Side-chain swaps in a minibinder against VirB7

A loop tryptophan, followed directly by a histidine and a phenylalanine, marks the site considered here on VirB7, a putative lipoprotein of the type IV secretion system of Alphaproteobacteria. The binder is a helical protein of 74 residues. All structures and outcomes below are computed predictions, untested by experiment.

Target sequence: MKKFSILALVSVLALAACQKPVTQLGPDGQPLPVAYKITAREEAQIPGRVLGQVNALRANIGAPAMTQNPMLDAAAKAHARDMSAQNRAWHFGSDGSSPLDRVRRQGYYGSLIGENISETFENDIATLNAWMQTRDTRDIVMDPRATDLGMGWYQEPSGKVWWVMITGGGGATTLASAMN

Starting binder: MSKEKKAIKAAAKILEKDTKNKFLLYIAKELKEQGNKEEAIQELEFVIKFADQLGISEKDRKKAEKALEIVKAA

In the starting model, binder helices 2 and 3 face the target. The binder's Phe23, Phe46, Phe50 and Leu54 gather around the target's Trp90, His91 and Phe92, while its Tyr26, Glu30, Glu39 and Glu43 lie along the target helix bearing Leu100, Asp101 and Arg104. Every swap is made in the binder, and each variant is built on and compared with the running best, initially the starting design.

Variant 1. Isoleucine in place of Phe23, on helix 2: predicted to be a worse binder. The phenylalanine rests against the target's Trp90, Phe92 and Gly96, whereas the variant cannot be placed reliably on the target. A shorter, branched side chain may cover this loop less well than a flat ring.

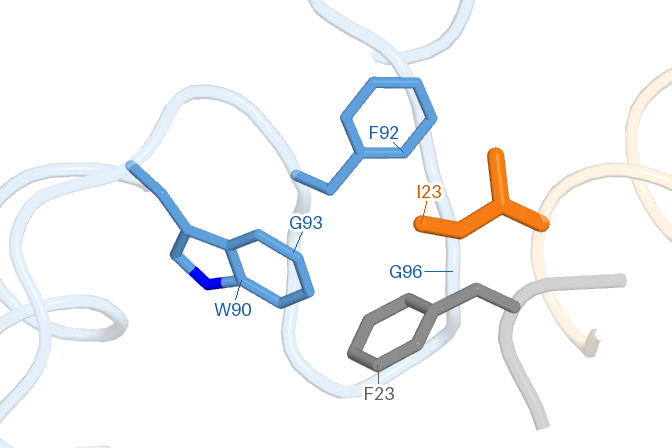
Isoleucine (orange, new) in place of Phe23 (gray, old), with target residues Trp90, Phe92, Gly93 and Gly96 in blue. Each close-up shows one of several predicted models, with close polar atoms joined by dashes; the text counts only contacts that most of the models share.

Variant 2. If tyrosine were put in place of Phe46, on helix 3, predicted binding would be about the same. Either ring lies against the target's His91, Phe92 and Pro99, although the contact with Ser98 lapses. The added hydroxyl finds no hydrogen-bond partner in this model, and the swap is not kept.

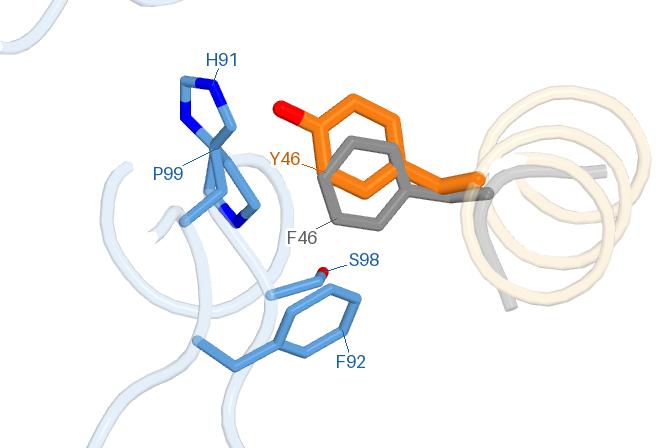
Tyrosine in place of Phe46, with target His91, Phe92, Ser98 and Pro99.

Variant 3. Arginine in place of Glu43, on helix 3, is expected to leave the binder holding the target far less tightly. The glutamate hydrogen-bonds to target Ser98 and touches Leu100, despite the like charge of Asp101 nearby. Arginine would remove that repulsion, yet no dependable complex emerges, suggesting that glutamate's size and ability to accept a hydrogen bond matter more.

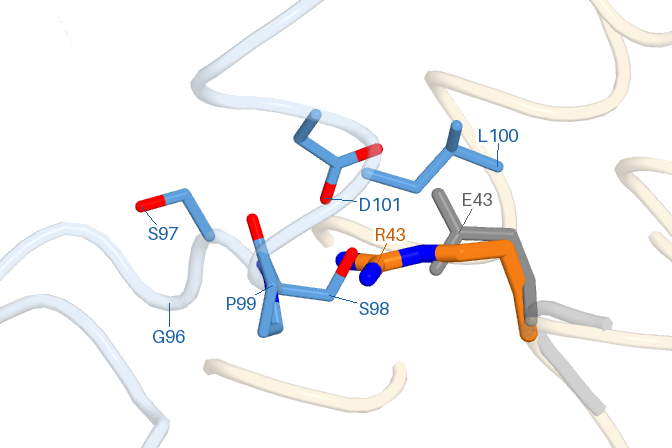
Arginine in place of Glu43, overlaid on the earlier pose, with target Ser98, Leu100 and Asp101.

Variant 4. Methionine in place of Phe23: predicted to be a much worse binder. With the ring gone from the target's Trp90, Phe92 and Gly96, the binder's position becomes uncertain. Methionine is hydrophobic and similar in size, so the loop appears to prefer a rigid aromatic face.

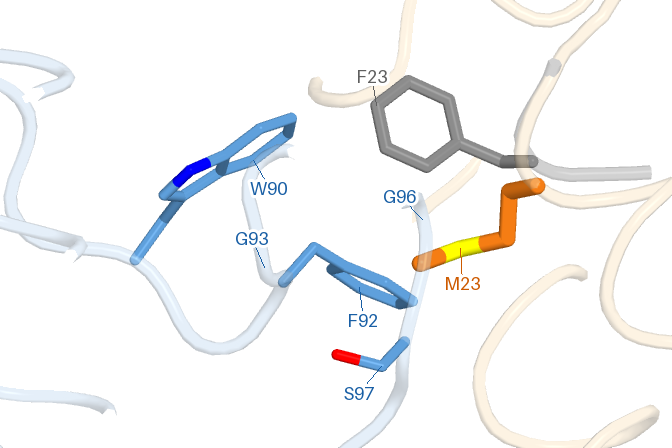
Methionine in place of Phe23, overlaid on the earlier pose, with target Trp90, Phe92 and Gly96.

Variant 5. If lysine were put in place of Tyr26, leucine in place of Glu43 and glutamate in place of Ala74, modelled binding would be severely compromised. Tyr26, on helix 2, covers target Gly96, Ser97 and Asp101 and hydrogen-bonds to Arg105, while the terminal Ala74 has no lasting contact. The variant has no well-defined binding mode. Leucine cannot reproduce the bond from Glu43 to target Ser98, but no single swap can be blamed.

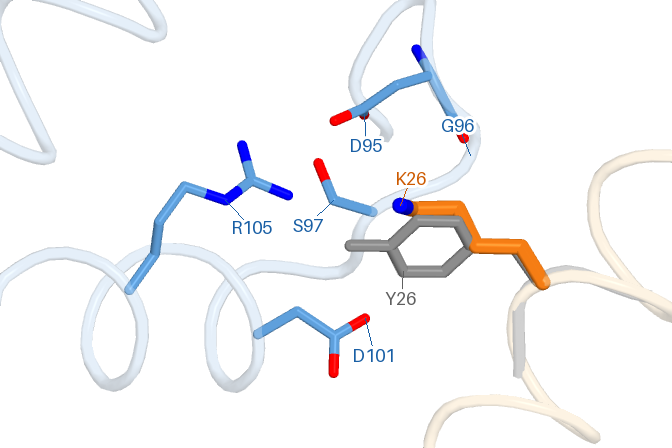
Lysine in place of Tyr26, overlaid on the earlier pose, with target Gly96, Ser97, Asp101 and Arg105.

Variant 6. Tyrosine in place of Lys22, on helix 2, is expected to leave the binder attached less tightly. The lysine hydrogen-bonds to the backbone of target Ser94, which a stiff ring may be unable to reach. The variant's placement is unreliable, and the starting design remains the running best.

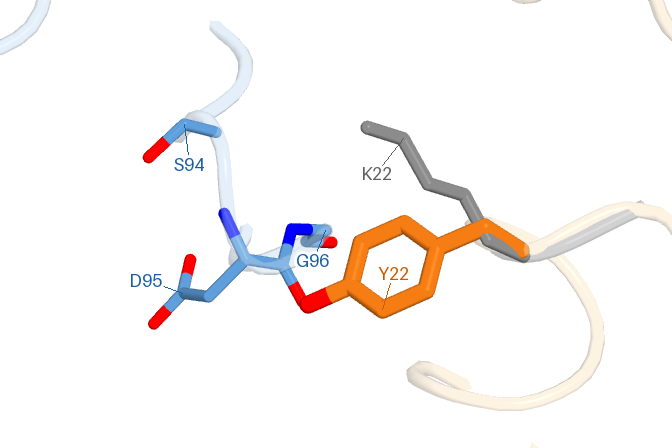
Tyrosine in place of Lys22, overlaid on the earlier pose, with target Ser94, Asp95 and Gly96.

Variant 7. Lysine in place of Glu58, on helix 4: predicted to be a better binder. Neither side chain touches the target consistently, so the contacts do not explain the gain. This variant becomes the running best.

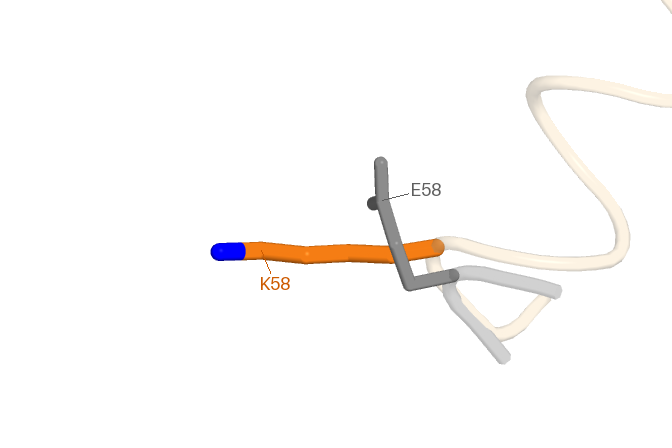
Lysine in place of Glu58, with no target residue near enough to draw.

Variant 8. If lysine were put in place of Glu30, on helix 2, computed binding would improve. The glutamate sits near the like charge of target Asp101. The lysine instead rests against that aspartate, which the binder's Tyr26 no longer touches. Relief of repulsion is the likely benefit, and Lys30 joins Lys58 in the running best.

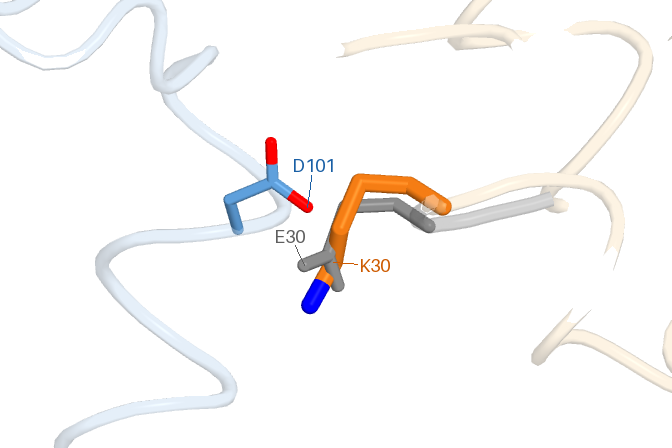
Lysine in place of Glu30, with target Asp101.

Variant 9. Serine in place of Gln42, on helix 3, is expected to loosen binding greatly. The glutamine leans on target Leu112 and hydrogen-bonds to its backbone, whereas the variant yields no trustworthy complex. Serine is presumably too short to make that bond, and nothing in this design seems to compensate.

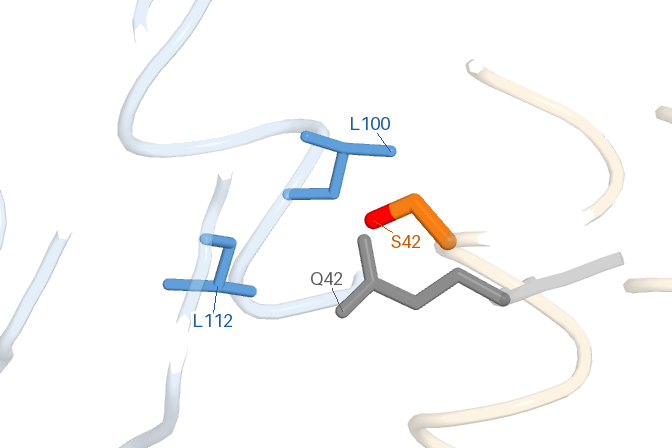
Serine in place of Gln42, with target Leu100 and Leu112.

Variant 10. Lysine in place of Tyr26, serine in place of Gln42 and tyrosine in place of Phe46: predicted to be a better binder. Lys26 trades the old ring's packing and its bond to target Arg105 for a hydrogen bond to the backbone of target Gly96. Ser42 loses the glutamine's backbone bond and only grazes target Leu100 and Leu112. Where Phe46 rested on target Phe92, Tyr46 lies against His91 and Pro99 and hydrogen-bonds to the backbone of Glu115. Elsewhere, binder Lys30 gains a salt bridge to target Asp101, binder Glu38 bonds to target Ser111, and binder Phe23 leaves target Trp90. The new bonds may offset the shortening at position 42, though this variant alone cannot divide the credit. All three swaps are carried forward.

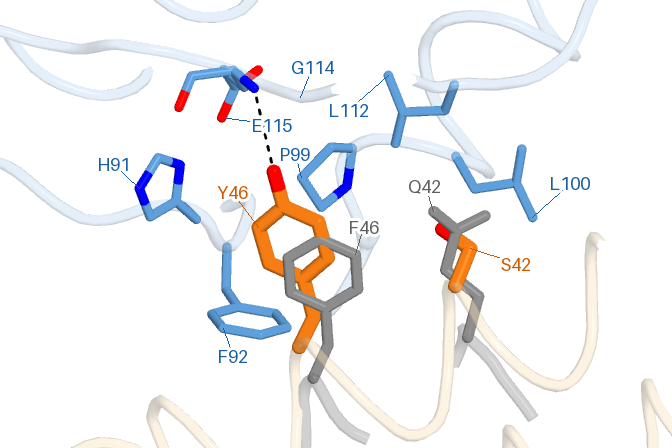
Tyrosine in place of Phe46 and serine in place of Gln42, with target His91, Pro99, Leu100, Leu112 and Glu115.

Variant 11. If isoleucine were put in place of Phe23 in this new running best, predicted binding would be badly compromised. The ring now covers target Phe92 and Gly96, and without it the binder again lacks a clear placement. Its flat shape seems to matter even without the contact to target Trp90.

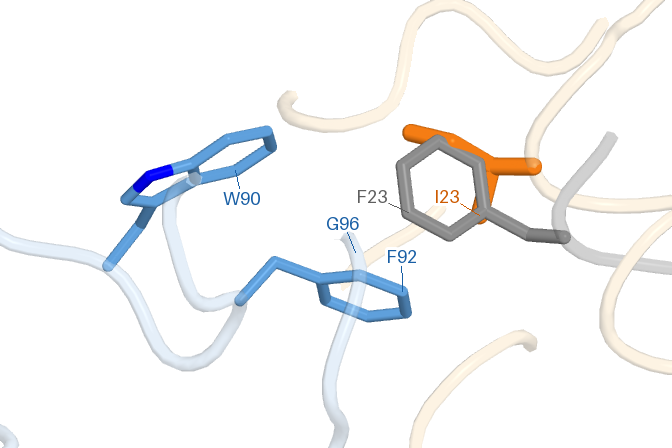
Isoleucine in place of Phe23, with target Trp90, Phe92 and Gly96.

Variant 12. Isoleucine in place of Phe23, valine in place of Ile27 and arginine in place of Glu43 are expected to leave binding much weaker. Ile27, on helix 2, makes no stable contact. The other swaps, each unfavorable alone, remove the ring on target Phe92 and the carboxylate bonded to target Ser98, which plausibly explains why no reliable complex is found.

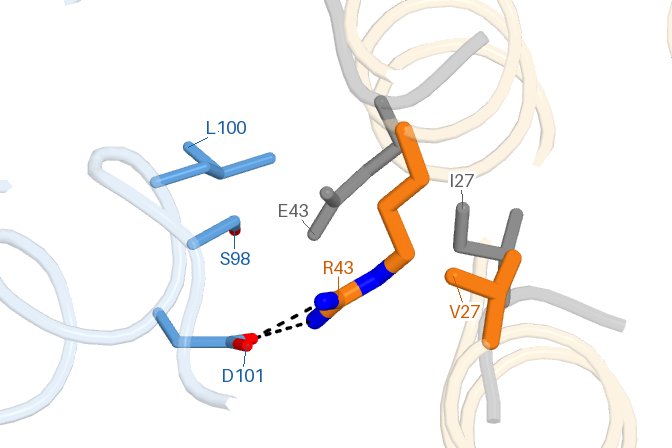
Arginine in place of Glu43 and valine in place of Ile27, with target Ser98, Leu100 and Asp101.

Variant 13. Glutamine in place of Phe50, on helix 3: predicted to be a far worse binder. The phenylalanine nestles against target His91 and Phe92, while the variant's position is unresolved. A polar amide is probably a poor substitute beside these rings.

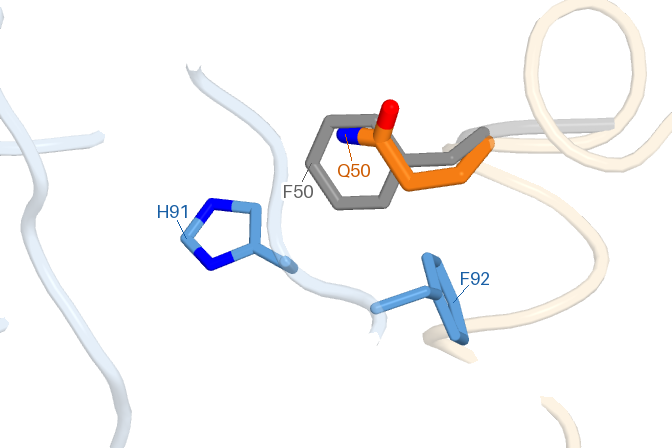
Glutamine in place of Phe50, overlaid on the earlier pose, with target His91 and Phe92.

Variant 14. If isoleucine were put in place of Phe23, arginine in place of Glu43 and glutamine in place of Phe50, modelled binding would suffer greatly. The swaps strip aromatic packing from target Phe92 and remove the partner of target Ser98. Each is harmful separately, and together they give no credible binding mode.

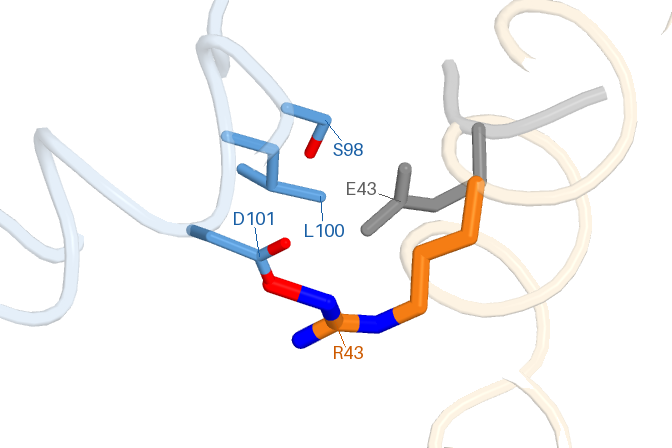
Arginine in place of Glu43, with target Ser98, Leu100 and Asp101.

Variant 15. Phenylalanine in place of Tyr46 is expected to leave the binder holding the target far less tightly. The ring still fits, touching target His91, Phe92, Ser98 and Pro99, but the hydrogen bond to the Glu115 backbone is gone. The hydroxyl made little difference in variant 2, where that bond was absent and binder Gln42 was present. Its value thus appears to depend on its neighbors, perhaps because the small Ser42 lets it reach the target strand.

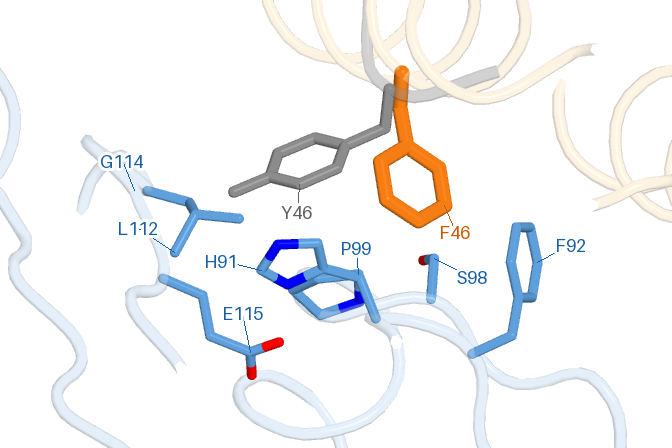
Phenylalanine in place of Tyr46, with target His91, Phe92, Ser98, Pro99 and Glu115.

Variant 16. Isoleucine in place of Phe23, valine in place of Ile27 and glutamine in place of Phe50: predicted to be a worse binder. Ile23 keeps target Gly96 but loses Phe92, and Val27 has no steady contact. Gln50 stays against target His91 and Phe92, adding a hydrogen bond to the His91 backbone. Binder Tyr46 gains contact with target Phe92, while binder Lys49 loses its salt bridge to target Asp136. Reduced aromatic packing may account for the decline, but why it is milder than in variants 11 and 13 is unclear.

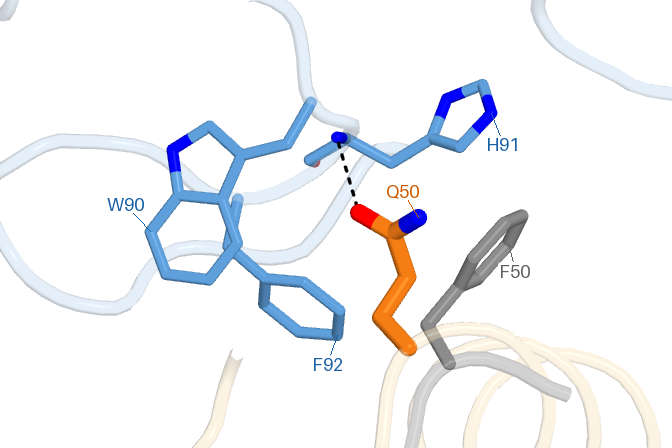
Glutamine in place of Phe50, with target Trp90, His91 and Phe92.

The best design overall is variant 10, which differs from the start by Lys26, Lys30, Ser42, Tyr46 and Lys58. It is predicted to bind far better than the starting design, and its interface is modelled with confidence.

Final binder: MSKEKKAIKAAAKILEKDTKNKFLLKIAKKLKEQGNKEEAISELEYVIKFADQLGISKKDRKKAEKALEIVKAA

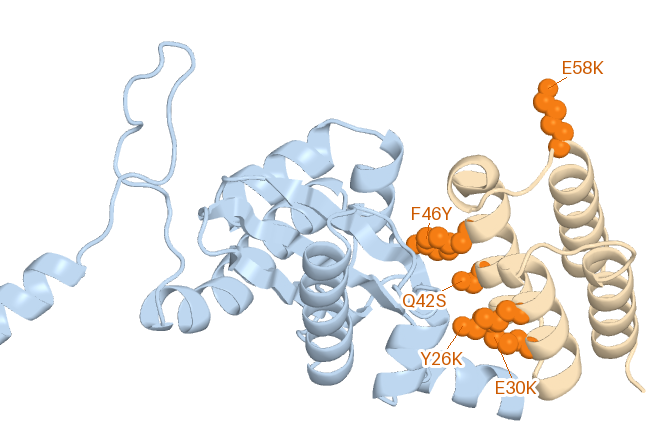
The final complex, with the target pale blue, the binder pale orange and the side chains that differ from the start as orange spheres.

Against this target, the predictions favor aromatic rings at binder positions 23 and 50, set against the target loop around Phe92, with binder Gln53 and Leu54 covering target Trp90. Alongside Lys26 and Ser42, they favor tyrosine at position 46, bonded to the backbone of target Glu115. Along the target helix, they favor lysine at binder position 30, opposite target Asp101, and glutamate at 43, bonded to target Ser98. Lysine at 58 also helps, for no evident reason. The salt bridges from binder Glu39 and Lys49 to target Arg104 and Asp136, respectively, were not probed by swaps at those positions.

The predictions disfavor isoleucine or methionine at binder position 23, glutamine at 50, arginine at 43, tyrosine at 22 and a negative charge at 30. They also disfavor shortening Gln42 to serine unless Tyr46 supplies another hydrogen bond to the target's strand backbone.